The target is a CspA family cold shock protein from Sphingomonadaceae: MSLSNPFRKRPSTALVTQDLVCRSSELSGTVCFFNGAAGFGLITPDRGGGDAFVHVSAINASGLTRLSRNERVRYVLRTDSRGQTCAHDLVLLDG

The starting binder is a nanobody, numbered sequentially along its chain: EVQLQESGGGLVQAGGSLRLSCAASGSFSDVRFVGWYRQAPGKQREVVAVILSSGITFYVDSVKGRFTISRDNAKNTVYLQMNSLKPEDTAVYYCNVLLKKSGDNEEWGKGTLVTVSS

Computed backbone of the complex, before any changes:
Amino acid sequence: MSLSNPFRKRPSTALVTQDLVCRSSELSGTVCFFNGAAGFGLITPDRGGGDAFVHVSAINASGLTRLSRNERVRYVLRTDSRGQTCAHDLVLLDG
Amino acid sequence: EVQLQESGGGLVQAGGSLRLSCAASGSFSDVRFVGWYRQAPGKQREVVAVILSSGITFYVDSVKGRFTISRDNAKNTVYLQMNSLKPEDTAVYYCNVLLKKSGDNEEWGKGTLVTVSS
Repeated sequence: MSLSNPFRKRPSTALVTQDLVCRSSELSGTVCFFNGAAGFGLITPDRGGGDAFVHVSAINASGLTRLSRNERVRYVLRTDSRGQTCAHDLVLLDG
Repeated sequence: EVQLQESGGGLVQAGGSLRLSCAASGSFSDVRFVGWYRQAPGKQREVVAVILSSGITFYVDSVKGRFTISRDNAKNTVYLQMNSLKPEDTAVYYCNVLLKKSGDNEEWGKGTLVTVSS
């Protein structure tokens, strides 16, 4: 009952789940750069600080094909195991 | 306007290392970011690493832990240290810069070829 199954290895999937950031920390900001050929965008956060980086894969995962400079967005920050923080779960703000 | 010159490309065996340099003729003090990109034959140019004016760095997943972007402001030079190279890293590597005043218009270098043999 307390014996673990030795054939149920903990795959690297468990490491991926450790990297997820709590969604209670939703942020808002303004797109200051996007280029589809560049493959990323930058979001200036409303609360100040440095620009947030968003990879095109996260833009696509949010249901968007592109961003435009000066668009208003809501997003969350996710930090991976190497300390890199990027924007995810983008939602265009209507106003 | 900034003129960019890449160097440090070449032929290297898999598992090896190279250091690319991108020297700017103008000041990096007026940039929003400096980046390294690569283009394999027949493929679209893709971002590899970016360093923002704040010093914050970003890497594409395929190079994390292997590549490091860094900046030497005294030399107006940005570096890409590439370790544990794989044949899949074979590409022409370009540096670019976005000046704060240029909106979305990046300036690009001419590229330097990196070939990783198996």

Nothing here is measured in a laboratory: every structure and every effect on binding is a computed prediction.

The F33R variant is predicted to bind far more weakly than the starting design, which serves as the reference. The binder's Phe33, in CDR1, rests against the target's Phe33, Phe40 and Leu42. With arginine there, no reliable complex emerges, so the new contacts are unknown. A charged side chain probably suits this nonpolar patch poorly.

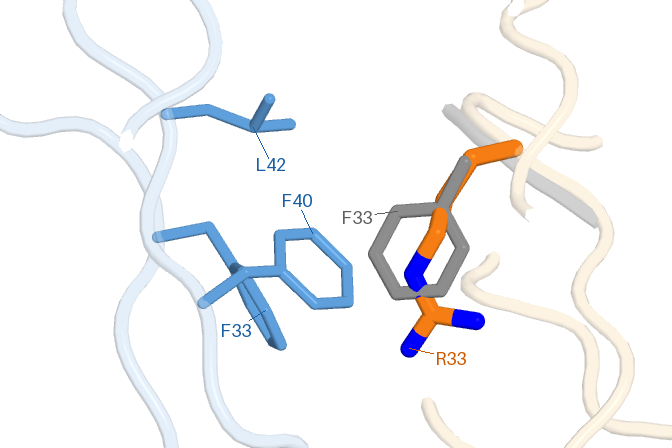
F33R overlaid on the reference pose beside target Phe33, Phe40 and Leu42, with the old side chain gray, the new one orange and target residues blue. Only one of the repeated predictions is pictured each time, with dashes for its possible hydrogen bonds; some don't hold up in repeat predictions, and the text doesn't count them.

F58W makes the binder stickier in the prediction and becomes the reference. In CDR2, Phe58 lies against the target's Phe53, Gln84 and Cys86. Tryptophan keeps Phe53 and Gln84 and trades Cys86 for His55, while the binder's Asp61 gains a salt bridge to target Arg82. The broader indole ring may cover this partly aromatic surface better.

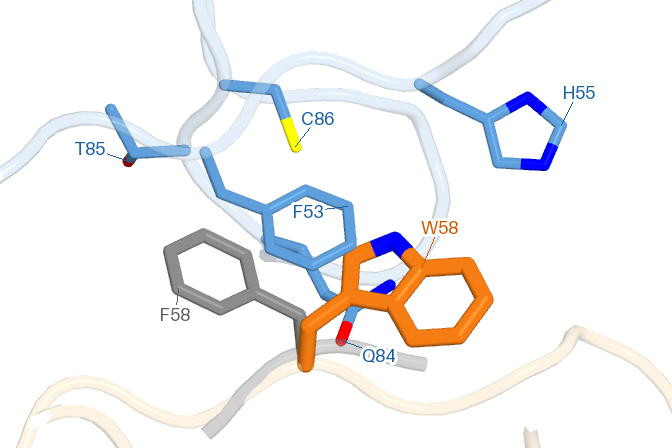
F58W with target Phe53, His55, Gln84, Thr85 and Cys86.

Following E106L, predicted binding is enhanced, and the mutation is carried forward. Glu106, in CDR3, touches the target's Phe33 and hydrogen-bonds to its Asn35. Leucine packs against both, and the binder's Asp104 gains a backbone hydrogen bond to Asn35. A nonpolar neighbor for the target's aromatic ring seems to outweigh the lost side-chain bond. Elsewhere, binder Asp61 loses its salt bridge and sits near the like-charged target Asp80.

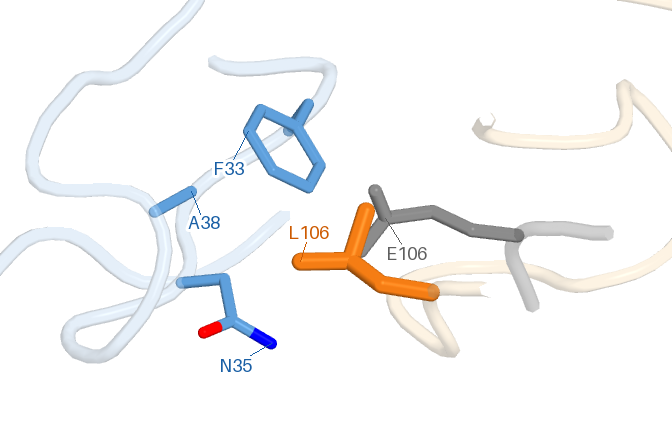
E106L with target Phe33, Asn35 and Ala38.

W58S greatly weakens modelled binding and is dropped. Serine still touches the target's Phe53 and hydrogen-bonds to His55 and Gln84, where tryptophan packed. Among other shifts, binder Val47 loses target Phe40, and Asp104 loses its bond to target Asn35. Hydrogen bonds from a small side chain apparently cannot replace the surface of a large ring.

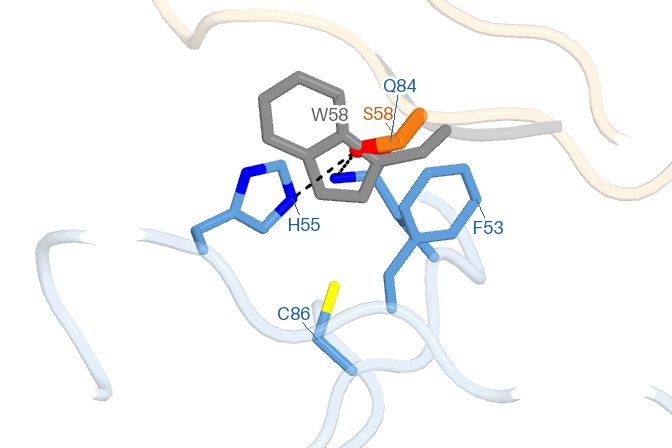
W58S with target Phe53, His55, Gln84 and Cys86.

With R32K/D104A in place, the binder is expected to bind about as well as the reference, which stands. In CDR1, lysine keeps Arg32's contact with target Leu42 and adds Cys32 and a salt bridge to Asp51. In CDR3, alanine loses Asp104's contact with target Phe33 but keeps the hydrogen bond to Asn35, which uses the backbone. The mutations may each be neutral or may offset one another.

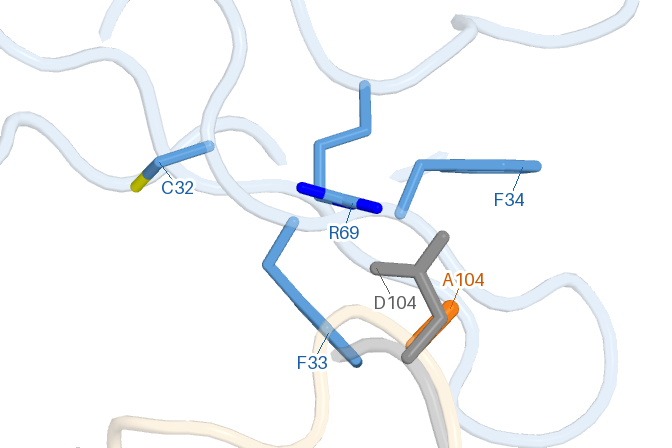
D104A with target Cys32, Phe33, Phe34 and Arg69.

The F33Y variant is predicted to bind more weakly and is set aside. Tyrosine retains the target's Phe33 and Phe40 but loses Leu42. The only chemical difference is a hydroxyl, which suggests that this site has little tolerance for added polarity or length.

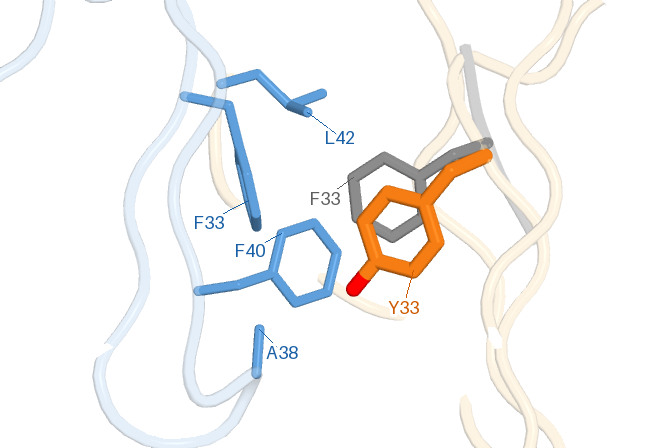
F33Y with target Phe33, Ala38, Phe40 and Leu42.

L52I leaves the binder less sticky in the model, so leucine stays. Both isomers pack from CDR2 against the target's Leu42 and Asp51, and the only contact lost is a distant one, between binder Lys64 and target Gln84. The local contacts do not explain the result, though isoleucine's branch close to the backbone may fit less well.

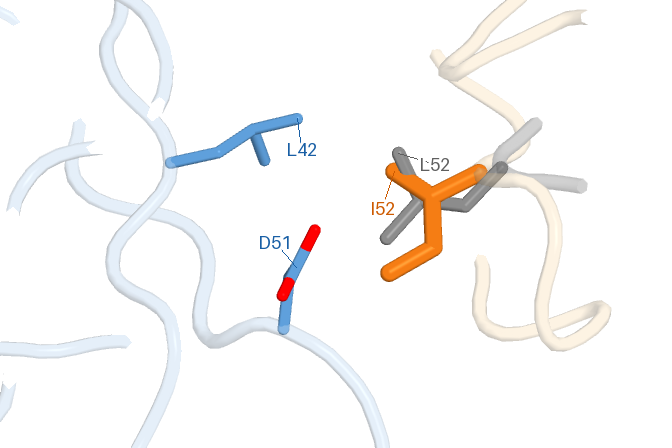
L52I with target Leu42 and Asp51.

After W58F/L106D, computed binding is sharply reduced, and neither mutation is kept. Phenylalanine holds the target's Phe53, His55 and Gln84 and regains Cys86. Aspartate only grazes target Phe33 and Asn35, where leucine packed, and binder Asp104 loses its bond to Asn35 while touching target Arg69. The pair undoes one earlier gain and returns an acid to the site of the other, so both may contribute.

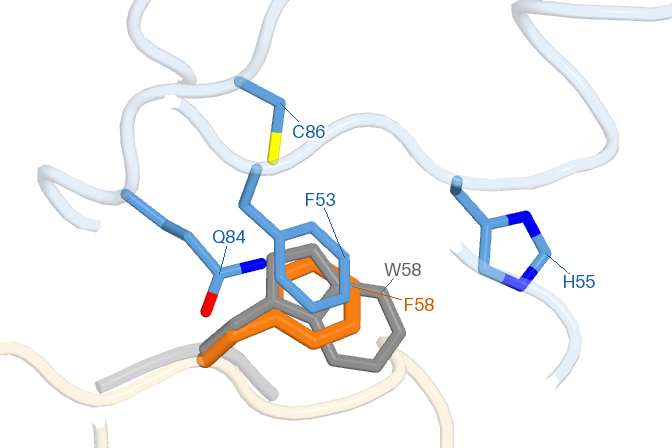
W58F with target Phe53, His55, Gln84 and Cys86.

L52R/L106F severely weakens predicted binding and is discarded. The original leucines pack against the target, Leu52 on Leu42 and Asp51, and Leu106 on Phe33 and Asn35. The variant has no dependable pose. A charge beside target Leu42 or a bulky ring at binder position 106 could be responsible, but the two cannot be separated.

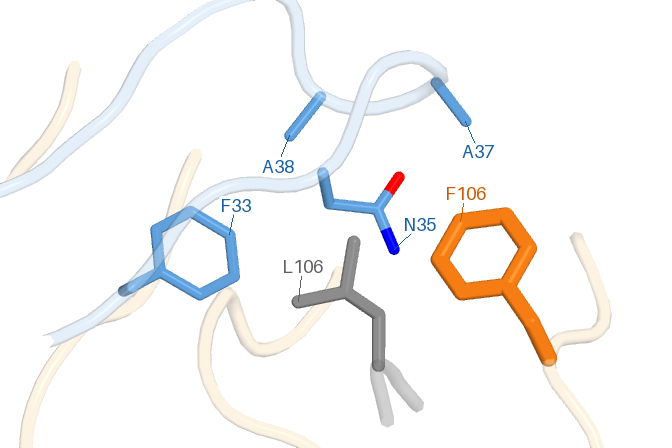
L106F overlaid on the reference pose, with target Phe33, Asn35, Ala37 and Ala38.

Carrying S53G/D104A, the binder is expected to bind better, and this variant becomes the reference. Position 53, in CDR2, makes no consistent target contact as serine or glycine. Ala104, like aspartate, touches target Phe33 and keeps the backbone bond to Asn35, while binder Arg32 comes near the like-charged target Arg69. These contacts do not explain the gain. Glycine may let the loop settle, or removing the acid may help, but neither mutation is tested alone.

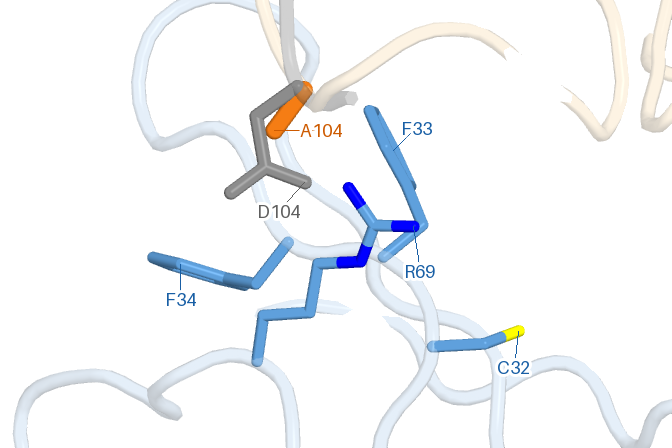
D104A with target Cys32, Phe33, Phe34 and Arg69.

The L98M/S102F variant binds more weakly than the reference in the prediction and is not retained. Both mutations lie in CDR3. Methionine meets the target's Phe33 as leucine does, while Phe102 finds no stable partner where serine brushed target Arg69. A more flexible side chain at 98 or an unpartnered ring at 102 might account for the loss.

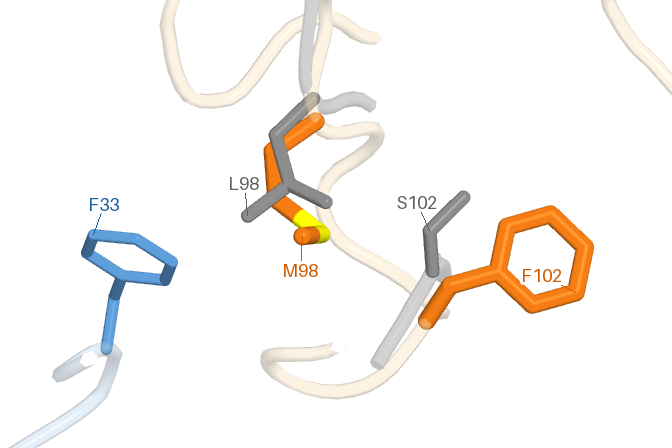
L98M/S102F with target Phe33.

V31I makes the binder about as sticky as before in the model, and the reference is unchanged. Neither valine nor isoleucine at this CDR1 position makes lasting contact with the target, so the extra carbon presumably has nothing to act on.

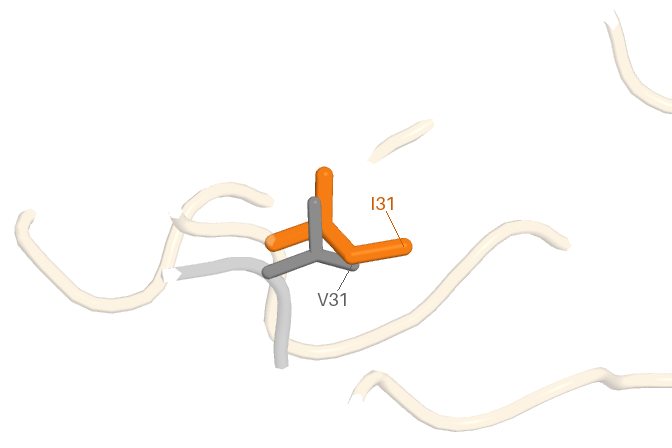
V31I, with no target residue close enough to be drawn.

Following F33R/L106V, predicted binding falls steeply, and the variant is dropped. In the reference, binder Phe33 and Leu106 both touch the target's Phe33, along with Phe40 and Leu42 for the former and Asn35 for the latter. The variant cannot be placed with confidence. F33R alone had the same effect earlier, so little can be learned about valine.

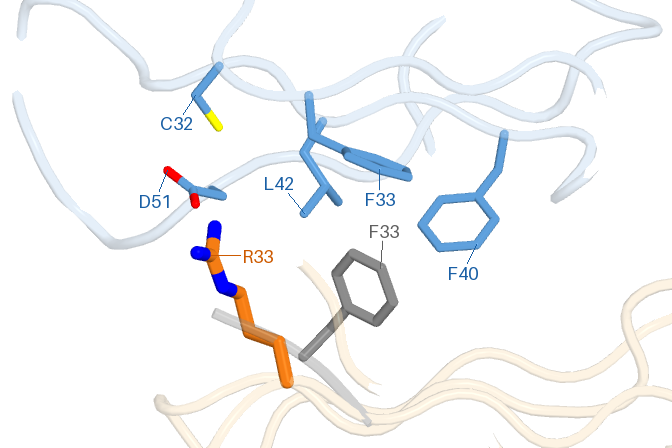
F33R overlaid on the reference pose, with target Cys32, Phe33, Phe40, Leu42 and Asp51.

L98Y/S102G greatly weakens computed binding and is not carried forward. Tyrosine still packs on the target's Phe33, and glycine gives up serine's glancing contact with Arg69. Nearby, binder Ala104 loses both its contact with target Phe33 and its backbone bond to Asn35. Extra bulk at 98, extra flexibility at 102, or both may unsettle CDR3.

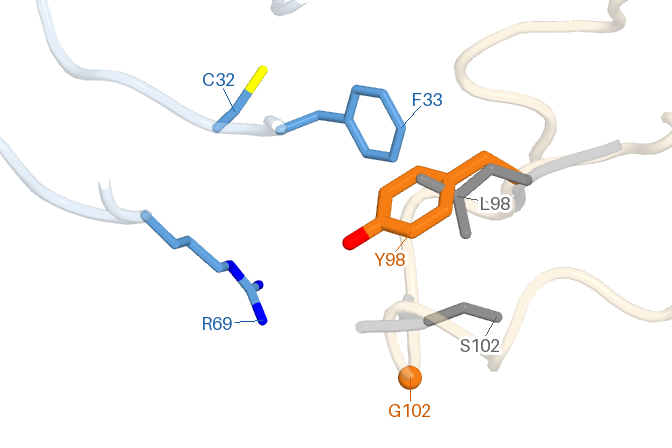
L98Y/S102G with target Cys32, Phe33 and Arg69.

With F33Y/S102L, the binder is expected to bind far worse, so the reference holds. Tyr33 again keeps the target's Phe33 and Phe40 but misses Leu42, and Leu102 has no regular contact in place of serine's light touch on target Arg69. Binder Arg32 also loses target Leu42, and Ala104 loses target Phe33. F33Y was unfavorable alone, and S102L may add to the cost.

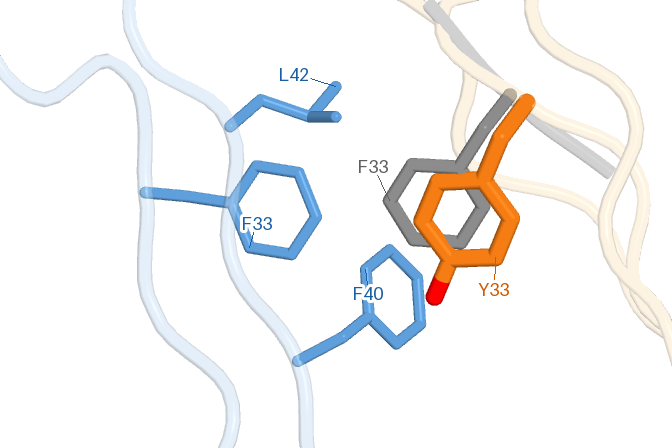
F33Y with target Phe33, Phe40 and Leu42.

The R32N/W58I variant is predicted to bind much more weakly and is set aside. In the reference, Arg32 packs on the target's Cys32 and Leu42 and forms a salt bridge with Asp51, while Trp58 covers Phe53, His55 and Gln84. No reliable pose remains once the charge and the ring are both removed, and either loss could matter.

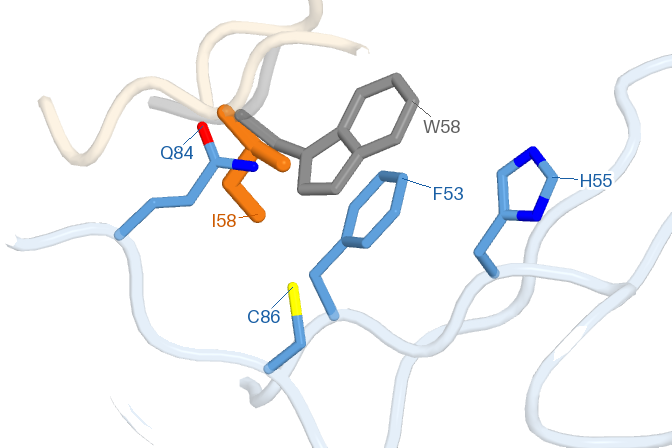
W58I overlaid on the reference pose, with target Phe53, His55, Gln84 and Cys86.

The best design overall carries S53G/F58W/D104A/E106L. It has a confidently modelled interface and is predicted to bind far better than the starting nanobody: EVQLQESGGGLVQAGGSLRLSCAASGSFSDVRFVGWYRQAPGKQREVVAVILGSGITWYVDSVKGRFTISRDNAKNTVYLQMNSLKPEDTAVYYCNVLLKKSGANLEWGKGTLVTVSS

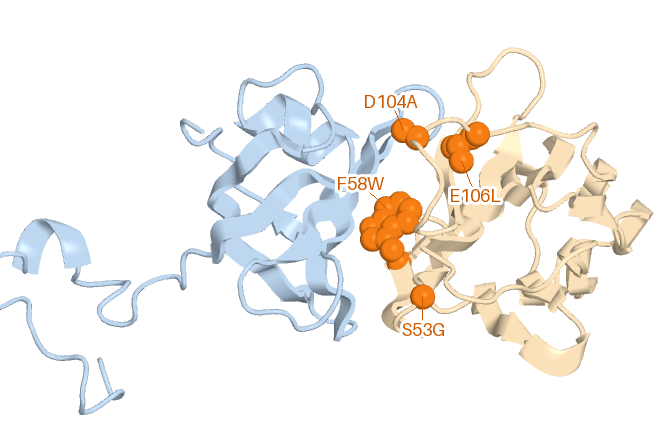
The whole final complex, with the target pale blue, the binder pale orange and the side chains that differ from the start as orange spheres.

The predictions favor a binder that covers the target's exposed strand residues Phe33, Phe40, Leu42 and Phe53 with well-fitted nonpolar side chains. At binder position 33 they favor phenylalanine over tyrosine or arginine. At 58 they favor a large aromatic ring, tryptophan above all, against target Phe53, His55 and Gln84. Leucine is preferred to glutamate at 106 and to isoleucine at 52, and it remains the best-supported choice at 98, although alternatives there appear only in pairs. Binder Tyr37, Val47 and Val50, never varied, complete the cover over target Phe40.

Polar contacts border this core in the model. The binder's Arg32 pairs with target Asp51, where lysine may also serve, and its Lys64 with target Asp80. Backbone hydrogen bonds link binder Tyr59 to target Gln84 and Ala104 to target Asn35, so position 104 needs no acidic side chain, and its alanine is favored together with Gly53. The predictions discourage placing charge against the aromatic patch, shrinking position 58, or adding hydrophobic bulk at 102, where it finds no partner, though that last point rests on paired mutations alone.